# Nanobody variants against an FeS cluster biogenesis protein

The target is an FeS cluster biogenesis domain-containing protein from Actinomycetota, possibly a single domain of a longer chain. The site spans one face of a helix, several strands and nearby loops, mixing hydrophobic and charged side chains.

Target sequence: MITLTDTAAVKVKELLQAEGADDMALRVAVRPGGCSGFSYEMFFDSDIAADDEQANYGEDVRVVVDPASAQLLVGATLDYKDGLNQAGFNIINPNATRSCGCGQSFS

Starting nanobody (VHH) sequence: QLQLVESGGGLVQAGGSLRLSCTASGSVELMGWFRQGPGKEREFVAYIYWRGGITYYADSVKGRFTISRDNAKNTLYLQMNSLKSEDTAVYYCAASPYLAFRESAVWGKGTRVTVSS

Folding the sequences together gives this model.
């Protein structure tokens, strides 16, 4: 199961509260691809399956991951940093086969 | 495929104002503006989380630029006031259907802003 840092959990809570979306969860999914070997999809979702893995951060933040993605995210961390070079959220995944050292399209 | 249509660039005198627009063809969770000046690397300007309207700005534009959205039109705006010559750049709209730009970001073709002294 992916782990949220304190800063990531606070930011997710802030976003959920701004919309009044009390029954929404943060969905994290991973697909093969991208320069690190994985491509990540993070979005707010109200459709939670019975076989989803779930984690709670306080009473307000729920994270859900489908079973296939959960296997690829073992030991992974979701962090949030204020956007100095890239806006926002970042996933640190020990299961990735290589680091993404490419500049985003900015360099 | 998510597509972005930008407009609003042009030539303006220092101290003037411009408003950039960017319309997205599909659902987005995150949109923002980046710019690339002559001989410089592309730099972050501002972004907005679509669902909550929470904004963040680069220090160089705080107080002068305002990012905003219109949910009904699926359109991102950048109001640029008190323009300076160093604001001269190609401005790129960026969008993602997810909460991060990284590998999922879609980029507009850019709109040129030239600030004359």
């Amino acid at each position: 199961m992916i782990t949220l840092t304190d800063t990531a959990a606070v930011k997710v809570k802030e976003l959920l509260q701004a919309e009044g979306a009390d029954d929404m969860a943060l969905r994290v999914a991973v697909r093969p691809g991208g320069c690190s070997g994985f491509s990540y999809e993070m979005f707010f979702d109200s459709d939670i399956a019975a076989d989803d893995e779930q984690a709670n951060y306080g009473e307000d933040v729920r994270v859900v991951v489908d079973p296939a993605s959960a296997q690829l995210l073992v030991g992974a961390t979701l962090d949030y940093k204020d956007g100095l070079n890239q806006a926002g959220f970042n996933i640190i995944n020990p299961n990735a086969t290589r680091s993404c050292g490419c500049g985003q399209s900015f360099s | 495929q998510l597509q972005l249509v930008e407009s609003g660039g042009g030539l303006v005198q220092a101290g003037g104002s411009l408003r950039l627009s960017c319309t997205a063809s599909g659902s987005v969770e995150l949109m923002g503006w980046f710019r690339q000046g002559p001989g410089k690397e592309r730099e972050f300007v501002a972004y907005i989380y679509w669902r909550g309207g929470i904004t963040y700005y680069a220090d160089s534009v705080k107080g002068r630029f305002t990012i905003s959205r219109d949910n009904a039109k699926n359109t991102l705006y950048l109001q640029m006031n008190s323009l300076k010559s160093e604001d001269t750049a190609v401005y790129y709209c960026a969008a993602s259907p997810y909460l991060a730009f990284r590998e999922s970001a879609v980029w507009g073709k850019g709109t040129r802003v030239t600030v004359s002294s």

Every structure and outcome here is a computed view of the interface, with no laboratory measurement behind it. Numbering runs sequentially along each chain and follows no antibody scheme. Each mutant is built on, and compared with, the best design so far, called the incumbent.

## 1. Tyr98 to Met

Tyr98 to Met yields a binder predicted to grip the target far less firmly than the incumbent, here the starting design. In the binder's CDR3 loop, Tyr98 hydrogen-bonds to target Glu41 and lies along the strand from Glu41 to Phe43. Methionine is hydrophobic but has neither a flat ring nor a hydroxyl, and the mutant cannot be placed reliably on the target. Tyr98 stays.

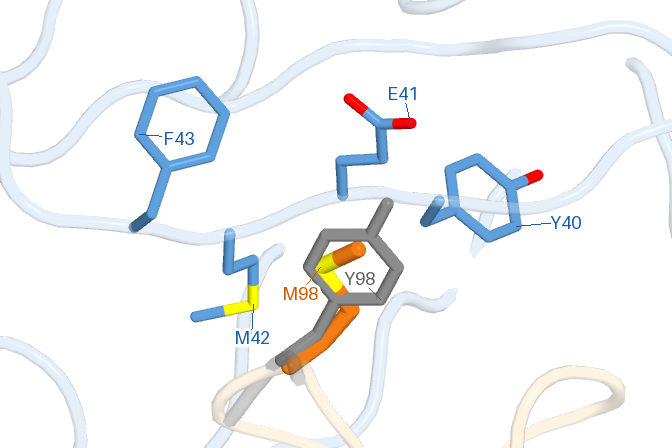
Tyr98 to Met beside target Glu41, Met42 and Phe43, with the old side chain gray, the new one orange and target residues blue. Each close-up shows one of several predicted models, with close polar atoms joined by dashes; the text follows the consensus of the predictions, so the two can differ.

## 2. Tyr98 to Ile

Against the target, the Tyr98 to Ile mutant is predicted to perform far worse than the incumbent. Again no dependable binding arrangement emerges. Short, branched isoleucine probably cannot cover the strand as a ring does, and its side chain offers target Glu41 no hydrogen bond. The swap is dropped.

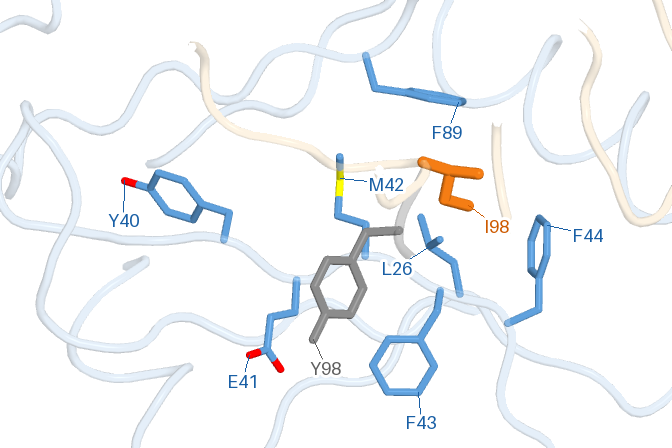
Tyr98 to Ile, laid onto the earlier design's pose, with target Tyr40 through Phe44.

## 3. Leu99 to Trp

The Leu99 to Trp mutant is expected to lose much of its affinity for the target. Binder Leu99 forms a backbone-to-backbone hydrogen bond with target Met42 and nestles against Met42, Phe43 and Phe44 of that strand. With tryptophan, the binder's placement becomes uncertain. The bulky indole may not fit while the two backbones remain close enough to pair, and leucine is retained.

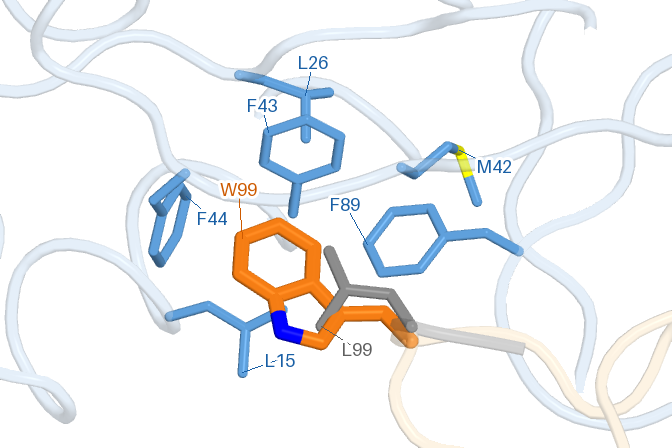
Leu99 to Trp among target Leu26, Met42, Phe43 and Phe44.

## 4. Arg102 to Pro

Arg102 to Pro probably leaves the binder holding the target about as tightly, as modelled. Arg102, further along CDR3, hydrogen-bonds to target Asn90, whereas proline only grazes target Tyr40. Binder Glu29 also loses its contact with target Phe43. Neither lost interaction seems to contribute much, but with no gain the incumbent stands.

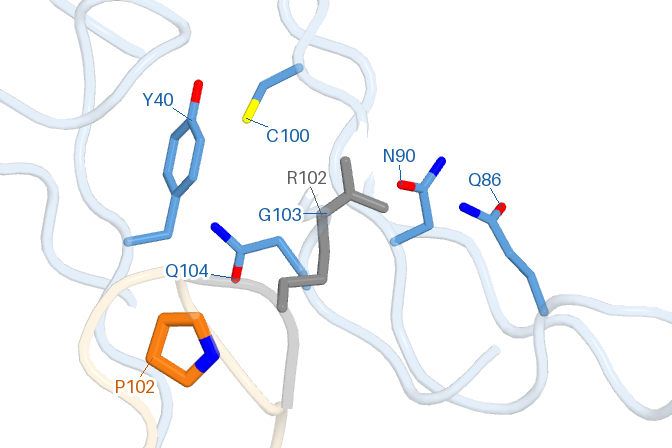
Arg102 to Pro with target Tyr40, Gln86 and Asn90.

## 5. Tyr98 to Arg

If you swap Tyr98 to Arg, predicted binding goes down sharply. Arginine could in principle pair with target Glu41, yet no credible complex results. A possible charge pair is apparently a poor substitute for a ring lying along target Glu41, Met42 and Phe43. Tyrosine is kept.

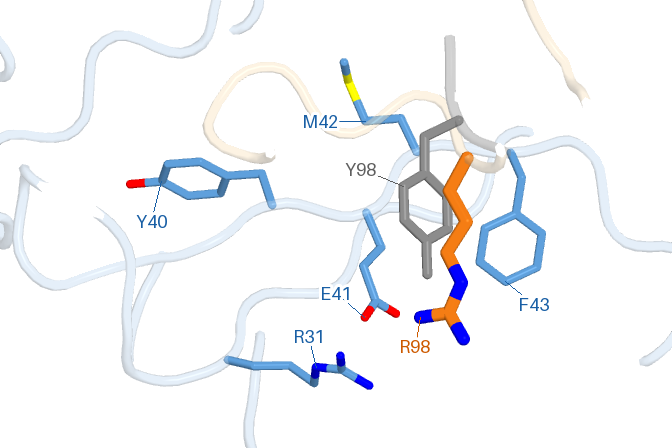
Tyr98 to Arg, superimposed on the earlier design's pose, near target Arg31, Glu41 and Phe43.

## 6. Gly52 to Ala

Gly52 to Ala yields a binder that, by computation, grips the target more firmly than the incumbent. In CDR2, the backbone of Gly52 hydrogen-bonds to Glu19 on the target helix; alanine rests against that glutamate instead. The salt bridge to Glu19 passes from binder Arg69 to binder Arg51.

Further away, binder Phe44 meets target Ala87 and binder Ala100 meets target Phe89, while binder Glu29 and Arg51 leave target Phe43 and Phe44, respectively. The added methyl may both fill a small gap and steady the loop, though so many contacts change that no single cause is clear. This mutant becomes the incumbent.

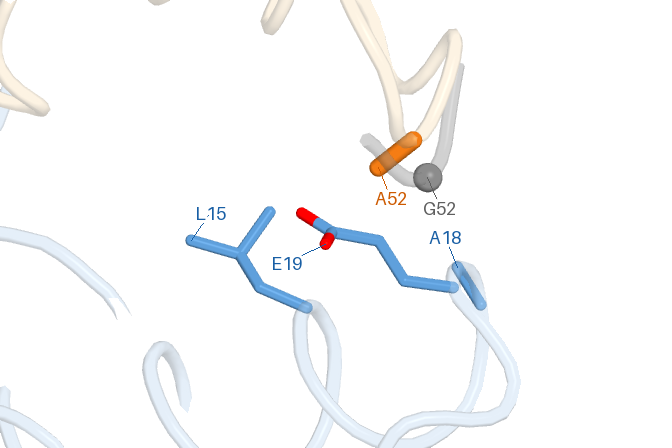
Gly52 to Ala beside target Leu15, Ala18 and Glu19.

## 7. Tyr98 to Ser

Against the target, the Tyr98 to Ser mutant performs worse than the incumbent in the prediction. Serine hydrogen-bonds to the backbone of target Met42 but gives up the ring's packing and the bond to target Glu41. Binder Leu99 loses target Phe43, binder Phe44 loses target Ala87, and binder Tyr49 trades target Phe89 for Lys11.

A small polar group seems unable to replace the ring. The loss is milder than for the earlier swaps here, but this mutant also carries Ala52, so serine need not be the better substitute. Tyr98 remains.

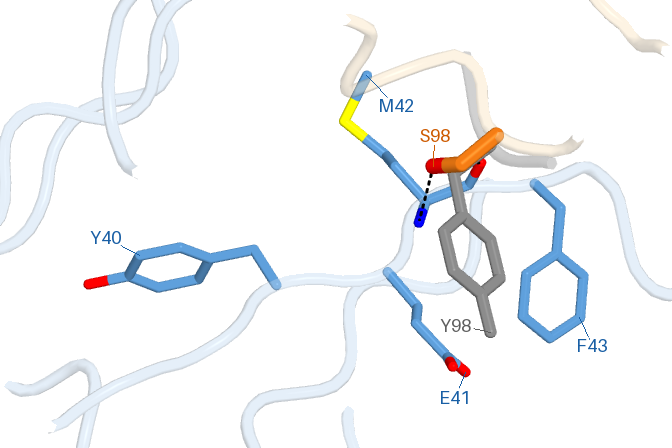
Tyr98 to Ser alongside target Glu41, Met42 and Phe43.

## 8. Arg102 to Lys

The Arg102 to Lys mutant is expected to keep roughly the incumbent's affinity. Arginine both touches and hydrogen-bonds to target Asn90 in the incumbent, and lysine preserves the hydrogen bond. The two long, positive side chains look interchangeable here, and the swap is not carried forward.

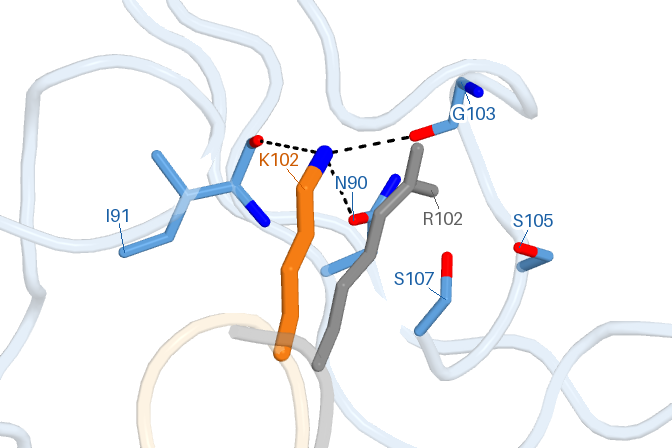
Arg102 to Lys near target Asn90 and Ile91.

## 9. Glu103 to Ser

Glu103 to Ser probably leaves modelled binding about as tight as before. This CDR3 glutamate hydrogen-bonds to Ser36 in a target loop, while serine bonds to the backbone of target Tyr40. One polar contact replaces another, apparently at similar value, and the negative charge seems dispensable. The incumbent keeps Glu103.

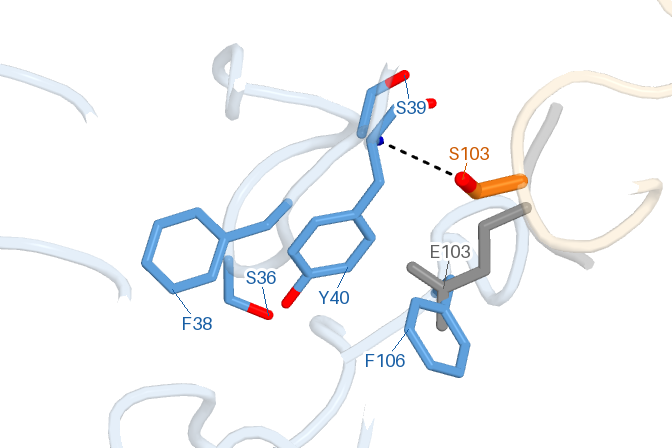
Glu103 to Ser with target Ser36, Phe38, Ser39 and Tyr40.

## 10. Tyr49 to Val

If you swap Tyr49 to Val, computed binding falls steeply. At the start of CDR2, Tyr49 touches both Leu15 on the target helix and Phe89 on a target strand. The valine mutant has no well-defined position on the target, plausibly because its small side chain cannot span those two hydrophobic residues. The swap is set aside.

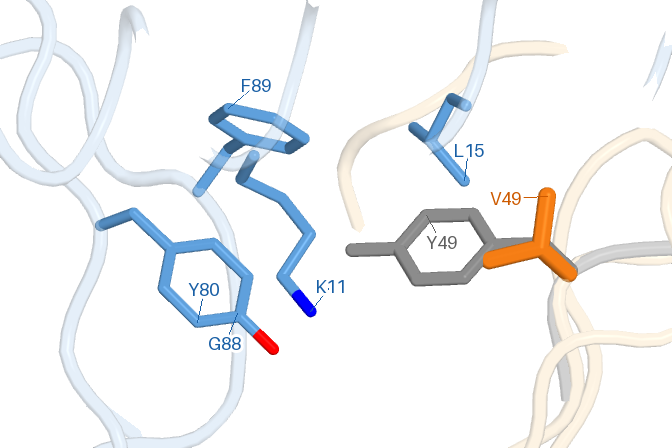
Tyr49 to Val, overlaid on the earlier design's pose, with target Lys11, Leu15, Tyr80 and Phe89.

## 11. Tyr56 to Lys

Tyr56 to Lys yields a binder predicted to grip more firmly than the incumbent. Tyr56, just past CDR2, leans on Asp82 in a target loop. Lysine keeps that contact and adds a salt bridge, so matching the aspartate's charge is the likely benefit. Binder Phe34 also reaches target Ala87, and binder Tyr49 reaches target Lys11. Lys56 joins Ala52 in the new incumbent.

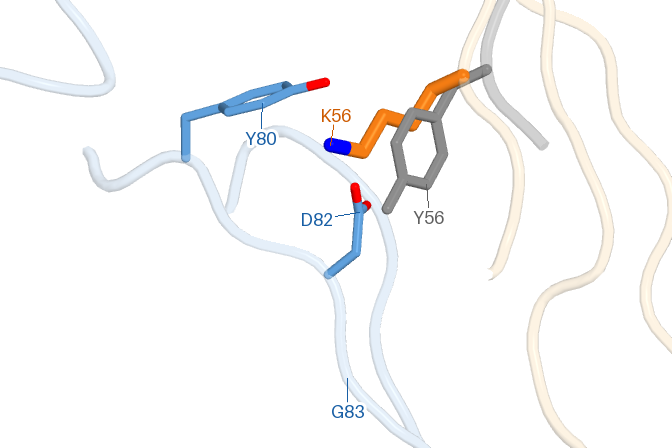
Tyr56 to Lys beside target Tyr80, Asp82 and Gly83.

## 12. Ile54 to Leu

Against the target, the Ile54 to Leu mutant is computed to perform on par with the incumbent. Either side chain at this CDR2 position covers Glu14, Leu15 and Ala18 on the target helix. The patch seems indifferent to where a hydrophobic group of this size branches. Ile54 stays.

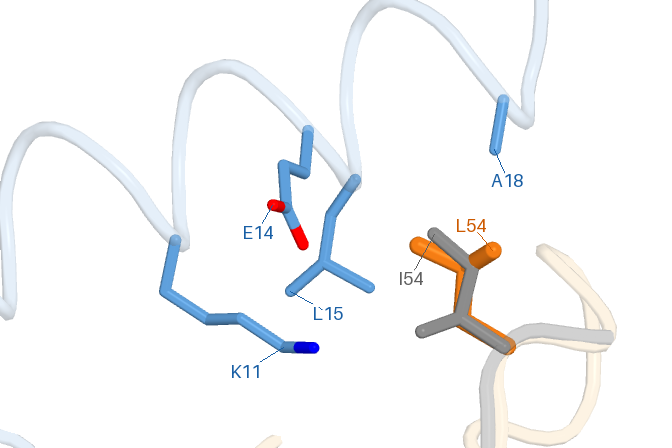
Ile54 to Leu against target Glu14, Leu15 and Ala18.

## 13. Ala52 to Lys

The Ala52 to Lys mutant is predicted to lose a great deal of affinity. Alanine sits directly against target Glu19, so a positive charge might look attractive, but the lysine mutant gives no trustworthy complex. There may be room for a methyl and little more, and binder Arg51 already supplies a partner for that glutamate. Ala52 is retained.

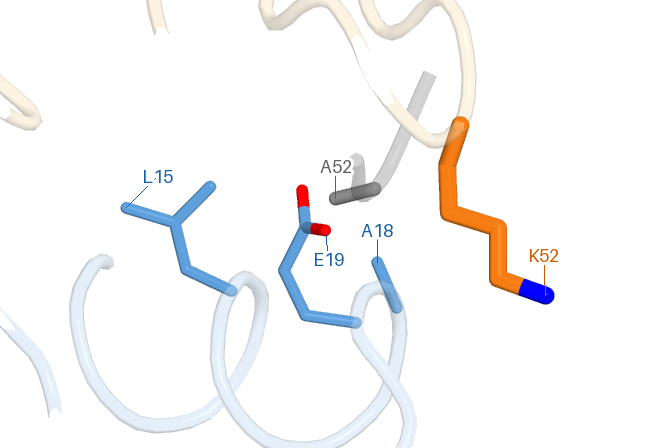
Ala52 to Lys near target Leu15, Ala18 and Glu19.

## 14. Tyr47 to Ser

Tyr47 to Ser probably leaves the binder attached less tightly, according to the prediction. Tyr47, in the framework just before CDR2, hydrogen-bonds to target Tyr80 and Asp82 and lies against target Asp82, Ala87 and Gly88. Serine makes no lasting contact, presumably because its hydroxyl falls short without the ring.

The binder also shifts: its Phe44 and Lys56 lose packing against target Asp82, and its Tyr49 leaves target Lys11. New contacts from binder Phe44 to target Gln86 and binder Arg102 to target Tyr40 do not appear to compensate. Tyrosine stays.

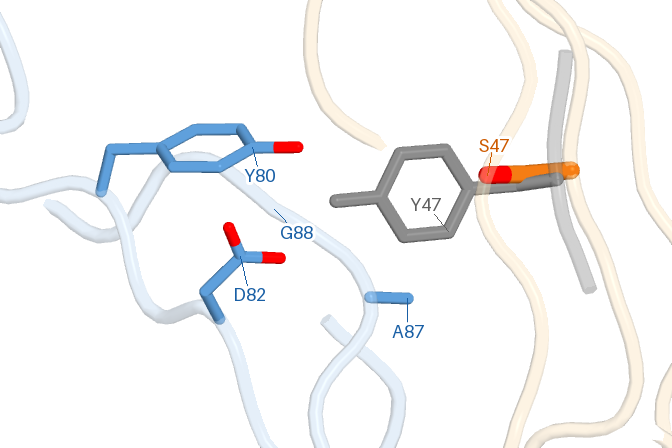
Tyr47 to Ser with target Tyr80, Asp82, Ala87 and Gly88.

## 15. Arg102 to Asn

If you swap Arg102 to Asn, predicted binding goes up. The hydrogen bond to target Asn90 gives way to one with the backbone of target Tyr40, a bond that neither proline nor lysine makes here. A short amide may suit that spot and cost less to immobilize than arginine. Serine at binder position 103 reaches the same residue's backbone without benefit, so exact geometry probably matters. Asn102 is carried forward.

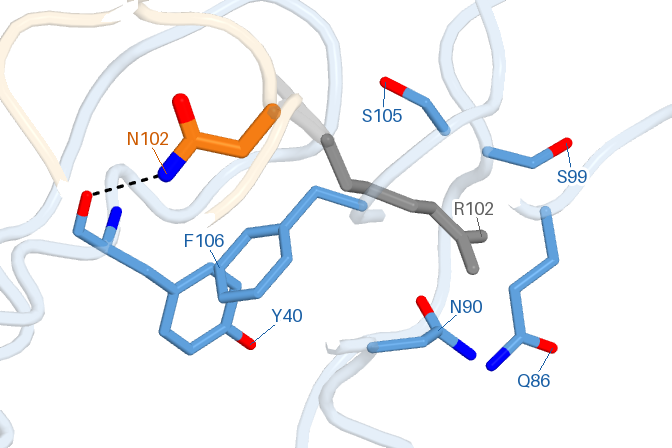
Arg102 to Asn among target Tyr40, Gln86 and Asn90.

## 16. Tyr49 to Leu

Tyr49 to Leu yields a binder whose modelled grip is far weaker than the incumbent's. Tyr49 now contacts target Lys11, Leu15 and Phe89, and with leucine the binder finds no convincing placement. Leucine is larger than valine yet also fares badly, suggesting that this position needs tyrosine's reach or flat shape beyond simple hydrophobicity. The incumbent is unchanged.

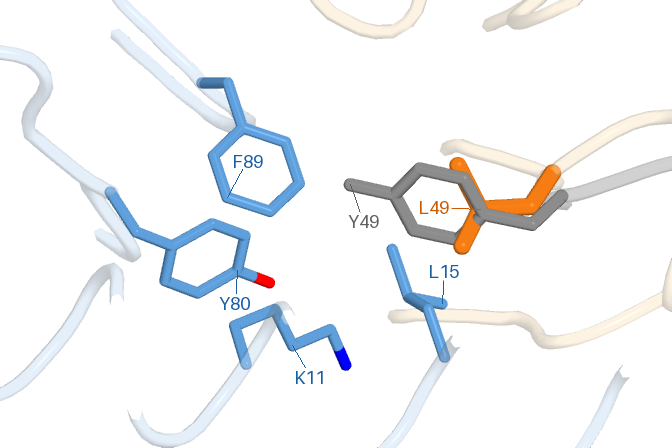
Tyr49 to Leu with target Lys11, Leu15, Tyr80 and Phe89.

## The best design and what the target favors

The best design carries Gly52 to Ala, Tyr56 to Lys and Arg102 to Asn. It is predicted to bind far better than the starting nanobody, and its interface is modelled with confidence.

Final sequence: QLQLVESGGGLVQAGGSLRLSCTASGSVELMGWFRQGPGKEREFVAYIYWRAGITKYADSVKGRFTISRDNAKNTLYLQMNSLKSEDTAVYYCAASPYLAFNESAVWGKGTRVTVSS

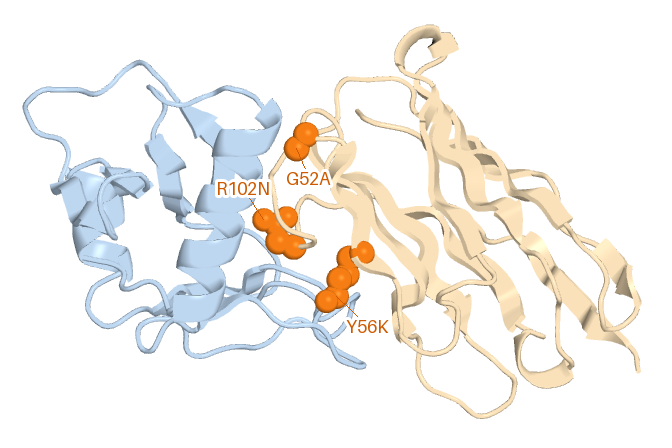
The whole final complex, with the target pale blue, the binder pale orange and side chains that differ from the start as orange spheres.

The predictions favor an interface carried by three binder tyrosines and a leucine. Tyr98 and Leu99 hold the target strand from Glu41 to Phe44, combining packing with hydrogen bonds. Tyr49 bridges the target helix and Phe89, while Tyr47 extends its hydroxyl toward target Tyr80 and Asp82.

Around that core, they favor a small alanine at binder position 52 against target Glu19, with binder Arg51 supplying the salt bridge. They also favor lysine at 56 opposite target Asp82, and asparagine at 102 for the backbone of target Tyr40. Binder position 54 accepts isoleucine or leucine, and 103 accepts glutamate or serine.

The swaps to avoid, on these predictions, are those that strip the ring from binder position 47, 49 or 98, or force a much larger side chain into 52 or 99. An opposite charge nearby is not enough to justify a swap: it appears to help where existing packing survives, as at 56, and does not rescue an apparently poor fit at 52 or 98.